# Nanobody design against ribosomal protein L7Ae/L30e/S12e/Gadd45

The target is ribosomal protein L7Ae/L30e/S12e/Gadd45 from Bacillota.

Target sequence: MQAVYKLLGLGQRSRSVVSGDEGVRAKLERHQARLVIVARDAAPATRRDFLVLSARYAVPCVEFGTKGELGIAVGKSPRAVLALLEDNLARRVLDLLERSEDGSV

Starting nanobody, numbered sequentially along the chain: QVQLVESGGGMVQPGGSLRLSCAASGFTFSYDITSWVRRAPGKGPEWVSYIQSFLFNTLYADSVKGRFTISRDNAKNTLYLQMNSLKPEDTALYYCARGDFERPGYDYWGQGTQVTVSS

Predicted complex (target, then binder):
Amino acid sequence: MQAVYKLLGLGQRSRSVVSGDEGVRAKLERHQARLVIVARDAAPATRRDFLVLSARYAVPCVEFGTKGELGIAVGKSPRAVLALLEDNLARRVLDLLERSEDGSV
Amino acid sequence: QVQLVESGGGMVQPGGSLRLSCAASGFTFSYDITSWVRRAPGKGPEWVSYIQSFLFNTLYADSVKGRFTISRDNAKNTLYLQMNSLKPEDTALYYCARGDFERPGYDYWGQGTQVTVSS
């Protein structure tokens, strides 16, 4: 899963990732989000809120990483939620998440 | 081109059950999401349930939790909504809606299937 964190870091530097509750909500509401990532240790209310909001806007929503790991990947304090803003980035991340469940490299 | 066709609606008495189907044709998205949305007479659209085609996340509106079950058969490219313990307030036109992350929102909608719960 190291590759996912590298992609998140690259996306942050290229302004293709936004993090934090308000930032992600804004991108969803503006139809700019393509994938929402919620930390596995996010509060249950946060997870539900972003799953509901993502469903409203037809955006995929996945659980991945911890708040600490997501924060490190994007060069920030712990983050419960991220959004990917670009199709190709979102597809690459989803492909890696699906492959890691099989353990392939 | 994706087409969505709902079926399985009808009239039932309170407490009854129905199973809605939504058949998709055209092409297959790898990471699509689908929802059931309903519109009761004189009301705006109400989201009912959601399923991702991957990682198997599901979600339900509080008003249907415990009574409705969403499922998907990826081999048949078909979405289902099992509706149990139906109430008069479930009366609505039920739409299947599909989106992917390449475009904002639910880009593909069926024509809807009518569910009427009356006694």

All structures and changes in binding described here are computed predictions, not measurements.

## CDR2, CDR3 and the surface around target Ala55 and Pro60

The first variant gives the binder valine in place of both Tyr50 and Phe54, isoleucine in place of Leu55 and aspartate in place of Tyr106. On the target, the tyrosines meet Ala55, the phenylalanine Pro60 and Leu94, and the leucine Val62. This variant will presumably bind far more weakly than the starting design, which is the initial baseline. No reliable pose emerges, perhaps because so much aromatic surface is lost.

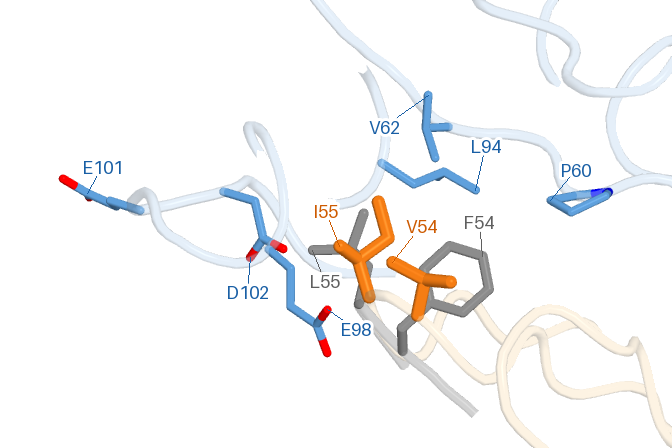
Valine in place of Phe54 and isoleucine in place of Leu55 (old side chains gray, new orange), with target Pro60, Val62 and Leu94 in blue. These views use one predicted model apiece and draw its polar contacts as dashes; the description keeps to bonds found in a majority of the models.

Next come methionine in place of Tyr50, which rests on target Ala55, and glutamate in place of Phe101, a CDR3 residue nestled among target Arg34, Pro60, Asp87, Ala90, Arg91 and Leu94. Predicted binding after these replacements is far worse than the baseline's. The docking is uncertain, but burying a carboxylate near target Asp87 is a plausible cost.

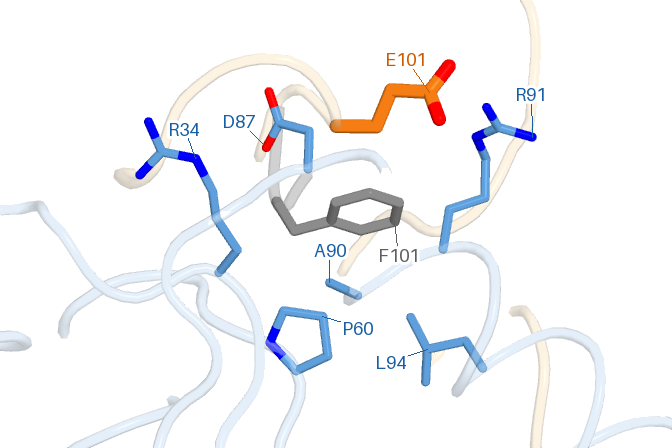
Glutamate in place of Phe101, with target Arg34, Pro60, Asp87 and Leu94.

Within CDR3, a variant has glutamate in place of Gly99, which grazes target Ala58, and alanine in place of Glu102, which forms a salt bridge with target Arg91. Modelled binding deteriorates sharply, and the binder finds no dependable position. Alanine cannot keep the salt bridge, and the glycine's site may lack room for glutamate.

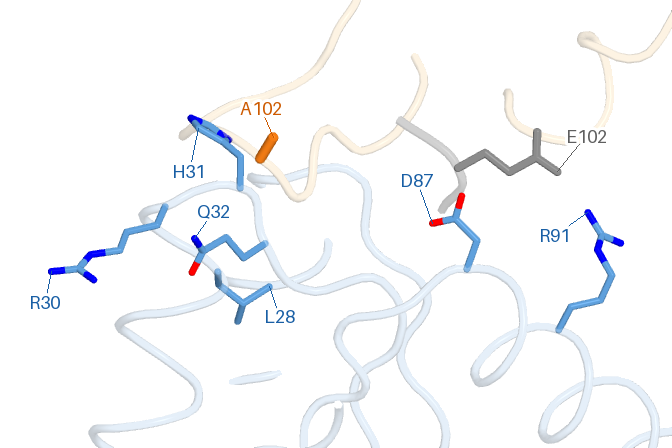
Alanine in place of Glu102, laid onto the baseline pose, with target His31, Asp87 and Arg91.

Another variant has isoleucine in place of Leu59, which lies against target Leu51 and Val52, and phenylalanine in place of Tyr106, which covers target Ala55 and Ala58 and hydrogen-bonds to the Ala55 backbone. The predicted consequence is that binding worsens. Isoleucine keeps the same partners, but phenylalanine holds only target Ala58, and binder Trp47 also leaves Ala55. The missing hydroxyl is a likely cause, though it is not tested alone.

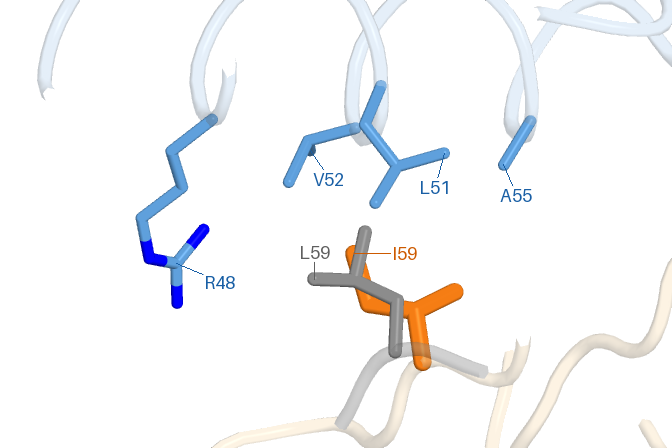
Isoleucine in place of Leu59, with target Leu51 and Val52.

## CDR1 and the patch around target Leu94

The binder next receives arginine in place of Ser35, isoleucine in place of Asn57, and leucine in place of both Phe101 and Pro104. On the target, the serine skims Ala55, the asparagine hydrogen-bonds to the Cys61 backbone, the phenylalanine covers Pro60 and Leu94, and the proline meets His31. This variant is expected to bind far more weakly than the baseline. Its pose is unresolved, so crowding by arginine and loss of the hydrogen bond are only possibilities.

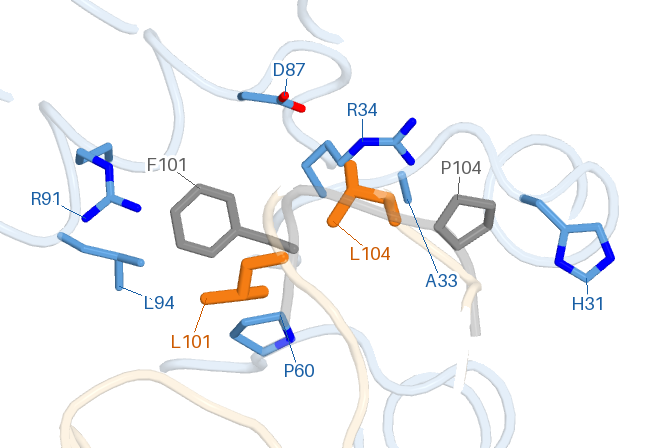
Leucine in place of Phe101 and Pro104, laid onto the baseline pose, with target His31, Arg34 and Pro60.

Binder Tyr31 in CDR1 lies along target Leu94, Asp95 and Glu98, hydrogen-bonding to both acids. Methionine in place of Tyr31 is tried with leucine in place of Tyr50 and aspartate in place of Asn57, the partners of target Ala55 and Cys61. Computed binding is far worse than the baseline's, with no trustworthy pose. Methionine cannot donate the tyrosine's hydrogen bonds, which may contribute.

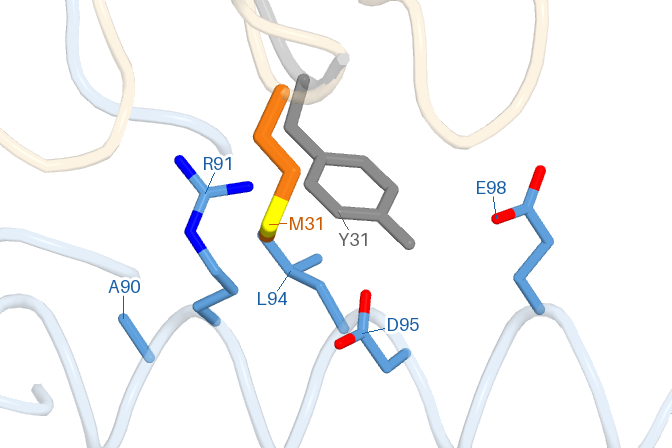
Methionine in place of Tyr31, laid onto the baseline pose, with target Leu94, Asp95 and Glu98.

Glycine in place of Ser30, which has no lasting target contact, is paired with lysine in place of Leu59, the neighbour of target Leu51 and Val52. Predicted binding falls steeply. The complex is poorly defined, but a charge probably suits that nonpolar stretch of helix badly.

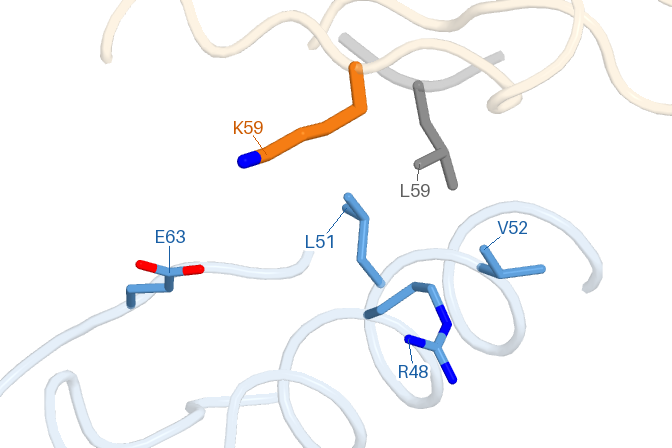
Lysine in place of Leu59, with target Arg48, Leu51 and Val52.

The next variant has phenylalanine in place of Tyr31, serine in place of Asn57, leucine in place of Phe101 and asparagine in place of Pro104. The old residues' target partners include Asp95, Cys61, Pro60 and His31, respectively. The prediction is that binding worsens. No pose is firm enough to show why, though phenylalanine lacks the hydroxyl that bonds to the target's acids.

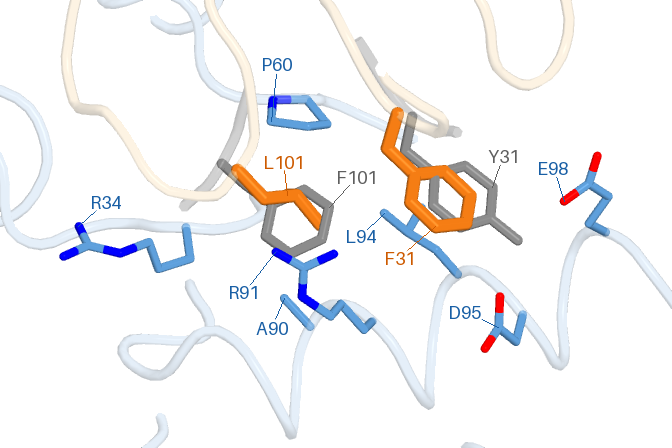
Leucine in place of Phe101 and phenylalanine in place of Tyr31, with target Pro60, Leu94 and Asp95.

Isoleucine in place of Gln52, which hydrogen-bonds to the backbone of target Cys61, comes with glutamine in place of Phe101, leucine in place of Pro104 and phenylalanine in place of Gly105. This CDR3 stretch touches target Pro60 and His31 and brushes Tyr57 and Ala58. The variant will presumably bind much more weakly than the baseline. It cannot be docked with confidence; a lost hydrogen bond and a polar group on a nonpolar patch may both count.

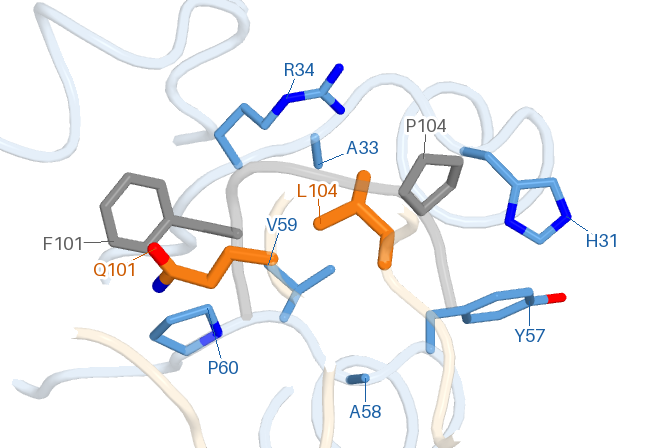
Glutamine in place of Phe101 and leucine in place of Pro104, with target His31, Arg34 and Pro60.

Valine in place of Ile33, which sits on target Ala58, Val59 and Pro60, is paired with leucine in place of Phe101, whose ring contacts target Pro60, Asp87 and Leu94, among others. Predicted binding is far better than the baseline's, and this variant becomes the baseline.

Binder Leu101 keeps the backbone hydrogen bond to target Arg34 and the packing against Pro60, Ala90, Arg91 and Leu94, but no longer presses on Arg34 or Asp87. Binder Val33 retains target Ala58 and Pro60. Elsewhere, binder Tyr31 gains target Arg91 and Gln52 gains target Pro60, while Trp47 loses target Ala55. The smaller side chains may let the loops settle closer. Leu101 also appears in earlier losing variants, so the credit belongs to the pair.

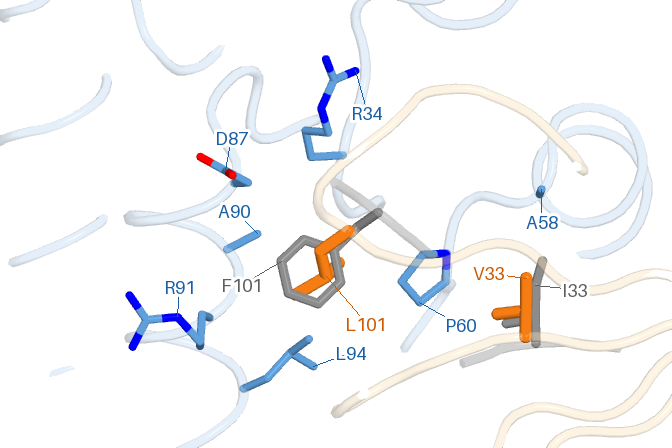
Leucine in place of Phe101 and valine in place of Ile33, with target Arg34, Ala58, Pro60 and Leu94.

## The CDR2 tip, target Val62 and the nearby acids

The following variant has lysine in place of Tyr31, tryptophan in place of Phe54, tyrosine in place of Leu55 and glutamine in place of Pro104. On the target, the old tyrosine bonds to Asp95, the phenylalanine and leucine share Val62, and the proline skims His31 and Arg34. Modelled binding deteriorates greatly, leaving no clear pose. Losing the tyrosine's contacts and enlarging the CDR2 tip are both plausible causes.

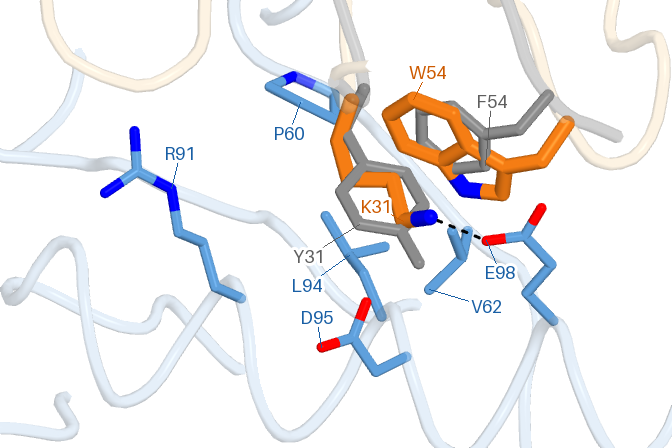
Lysine in place of Tyr31 and tryptophan in place of Phe54, with target Val62, Leu94 and Asp95.

Aspartate in place of Leu55, which contacts target Val62 and Glu101, is combined with isoleucine in place of Arg103 and asparagine in place of Asp107, CDR3 residues with no persistent target contact. The predicted result is that binding improves, and all three replacements enter the baseline. Binder Asp55 only grazes target Cys61, while Pro104 now rests on target Arg34. Binder Asn57 loses its hydrogen bond, Tyr31 its packing with target Glu98, and Gln52 its packing with target Pro60. These contacts do not readily explain the gain.

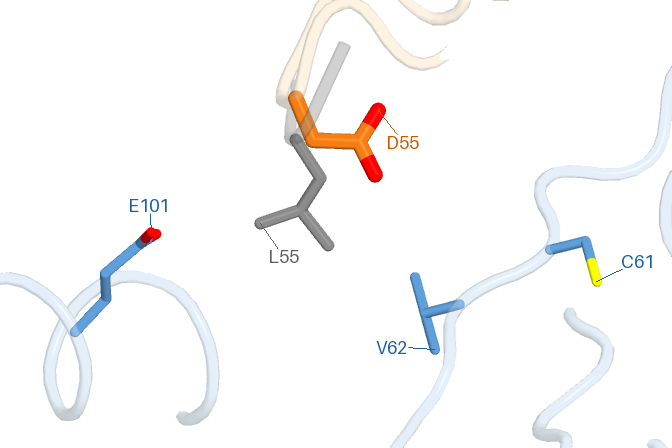
Aspartate in place of Leu55, with target Cys61, Val62 and Glu101.

Next are lysine in place of Ser30, which has no regular partner, and isoleucine in place of Phe54, which covers target Pro60, Val62 and Leu94. This variant will presumably bind on par with the baseline, and it is not kept. Binder Lys30 forms a salt bridge with target Glu98, but Ile54 misses target Pro60 and Tyr31 leaves target Arg91. The gain and losses may cancel.

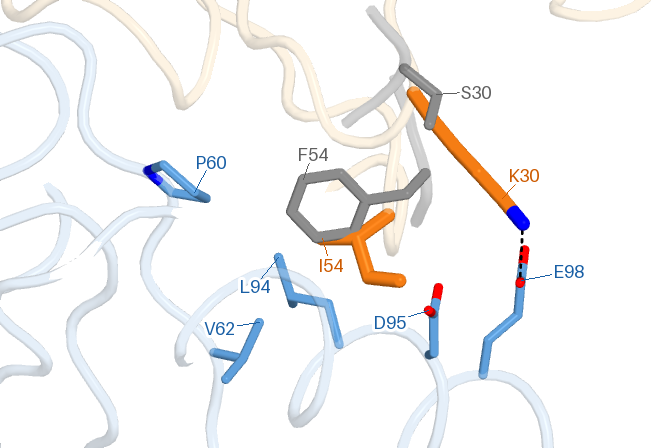
Isoleucine in place of Phe54 and lysine in place of Ser30, with target Val62, Leu94 and Glu98.

Isoleucine in place of Phe54 returns with tryptophan in place of Tyr50 and methionine in place of Tyr106. Both tyrosines engage target Ala55, the latter by a hydrogen bond to its backbone. Computed binding is far worse than the baseline's. Tryptophan adds target Leu51 and isoleucine reaches target Glu98, but methionine keeps only target Ala58. The added packing may not compensate for the lost hydrogen bond.

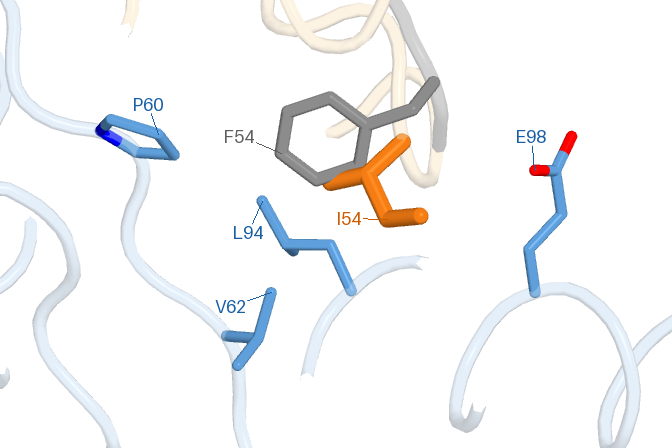
Isoleucine in place of Phe54, with target Pro60, Val62, Leu94 and Glu98.

Lysine in place of Ser30 and isoleucine in place of Phe54 are now joined by threonine in place of Asn57, which brushes target Leu51, and serine in place of Asp100, which has no stable contact. Predicted binding improves, and all four replacements are carried forward. Binder Lys30 pairs with target Asp95 and Glu98, Ile54 holds target Val62 and Leu94, and Thr57 settles against target Leu51. Because the first two replacements made little difference by themselves, threonine, serine or both probably tip the balance.

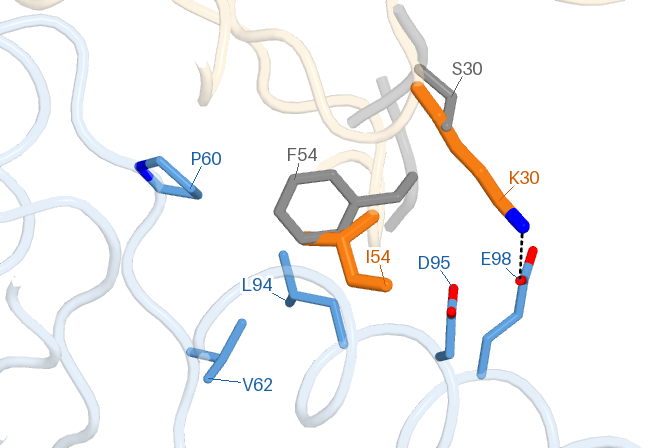
Isoleucine in place of Phe54 and lysine in place of Ser30, with target Val62, Leu94, Asp95 and Glu98.

## The binder's tyrosines and the target helices

Methionine in place of Asp55, which skims target Val62, comes with valine in place of Tyr106, the partner of target Ala55 and Ala58. The expected effect is that binding worsens greatly. Methionine reaches target Val62 and Glu101, but valine holds nothing steadily. Binder Tyr31 also loses hydrogen bonds, and Ile54 leaves target Val62, suggesting a wider loosening.

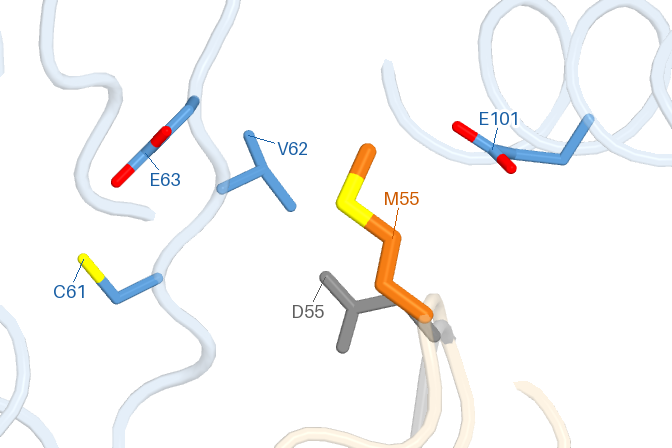
Methionine in place of Asp55, with target Val62 and Glu101.

Another variant has isoleucine in place of Tyr31 and tryptophan in place of both Tyr50 and Glu102. Respectively, the old residues bond to target Asp95 and Glu98, rest on Ala55, and pair with Arg91 close to Asp87. It will presumably bind far more weakly than the baseline. Binder Trp50 adds target Leu51, but Ile31 keeps only target Leu94, Trp102 hardly reaches the target, and Ile54 loses target Val62. The missing hydrogen bonds and salt bridge likely outweigh the new packing.

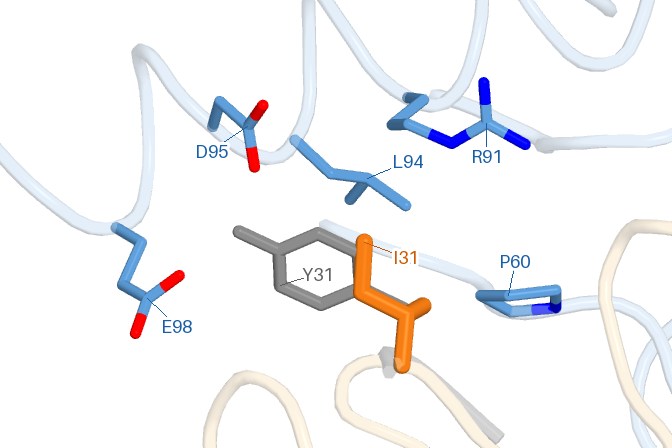
Isoleucine in place of Tyr31, with target Leu94, Asp95 and Glu98.

The binder then takes serine in place of Asp55, arginine in place of Gly99, methionine in place of Pro104 and leucine in place of Tyr106. On the target, the first two old residues graze Val62 and Ala58, the proline meets Arg34, and the tyrosine bonds to Ala55. Predicted binding is far worse than the baseline's, and the pose moves. Of the new residues only arginine keeps steady contact, pairing with target Asp87 but lying against the like-charged Arg34. Binder Tyr50 finds new hydrogen bonds to the target backbone while CDR1 loses contacts, so the bulky arginine may be displacing the binder.

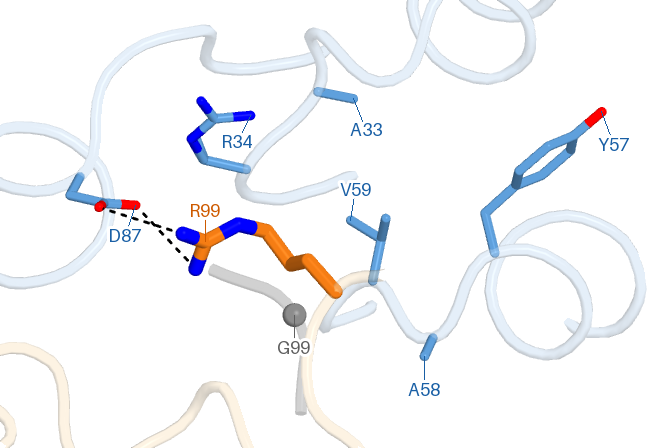
Arginine in place of Gly99, with the old binder laid onto the new pose, beside target Arg34 and Asp87.

Leucine in place of Ile54, which touches target Val62 and Leu94, is paired with threonine in place of Tyr106, which engages target Ala55 and Ala58. Modelled binding deteriorates severely, and no pose is reliable. Threonine has a hydroxyl but is probably too short to make the tyrosine's hydrogen bond.

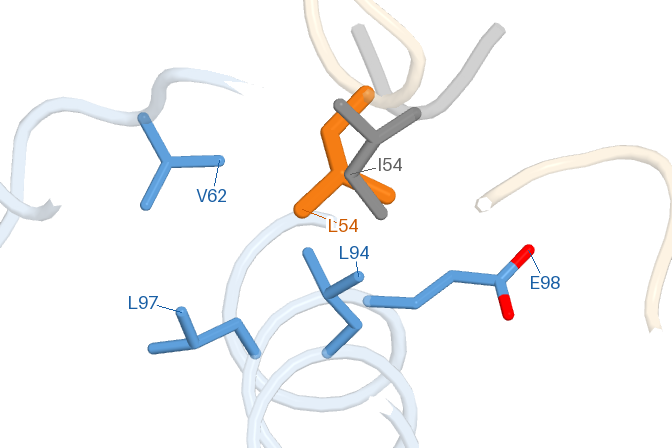
Leucine in place of Ile54, with target Val62 and Leu94.

## The whole interface

The best design carries Lys30, Val33, Ile54, Asp55, Thr57, Ser100, Leu101, Ile103 and Asn107. It is predicted to bind far better than the starting nanobody, through a confidently modelled interface.

Final sequence: QVQLVESGGGMVQPGGSLRLSCAASGFTFKYDVTSWVRRAPGKGPEWVSYIQSIDFTTLYADSVKGRFTISRDNAKNTLYLQMNSLKPEDTALYYCARGSLEIPGYNYWGQGTQVTVSS

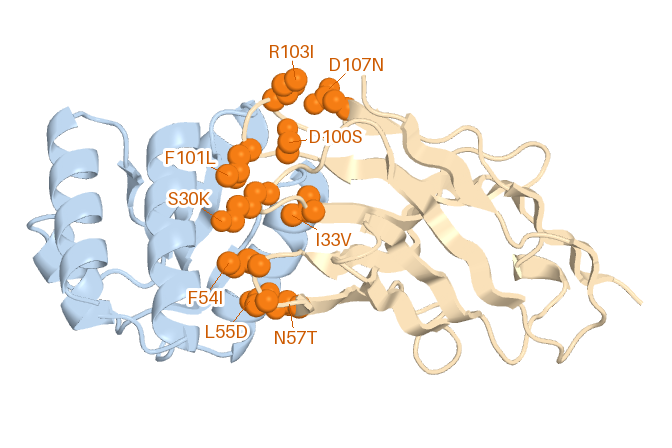
The final complex, with the target pale blue, the binder pale orange and side chains that differ from the start as orange spheres.

The predictions favor medium-sized aliphatic side chains at binder positions 33, 54 and 101, covering target Ala58, Pro60, Val62 and Leu94, with binder Thr57 and Leu59 against target Leu51. Polar contacts surround this core. Binder Tyr31 and Lys30 engage target Asp95 and Glu98, and binder Glu102 pairs with target Arg91. Binder Gln52 and Tyr106 hydrogen-bond to the target backbone at Cys61 and Ala55, while the backbone of binder Leu101 bonds to target Arg34.

The predictions also favor keeping binder Tyr31, Tyr50, Pro104 and Tyr106, since every variant that replaces one fares worse. They argue against polar side chains at binder position 101, lysine at 59 and large charged residues in place of Gly99. No replacement is tested alone, so these preferences are inferred from combinations.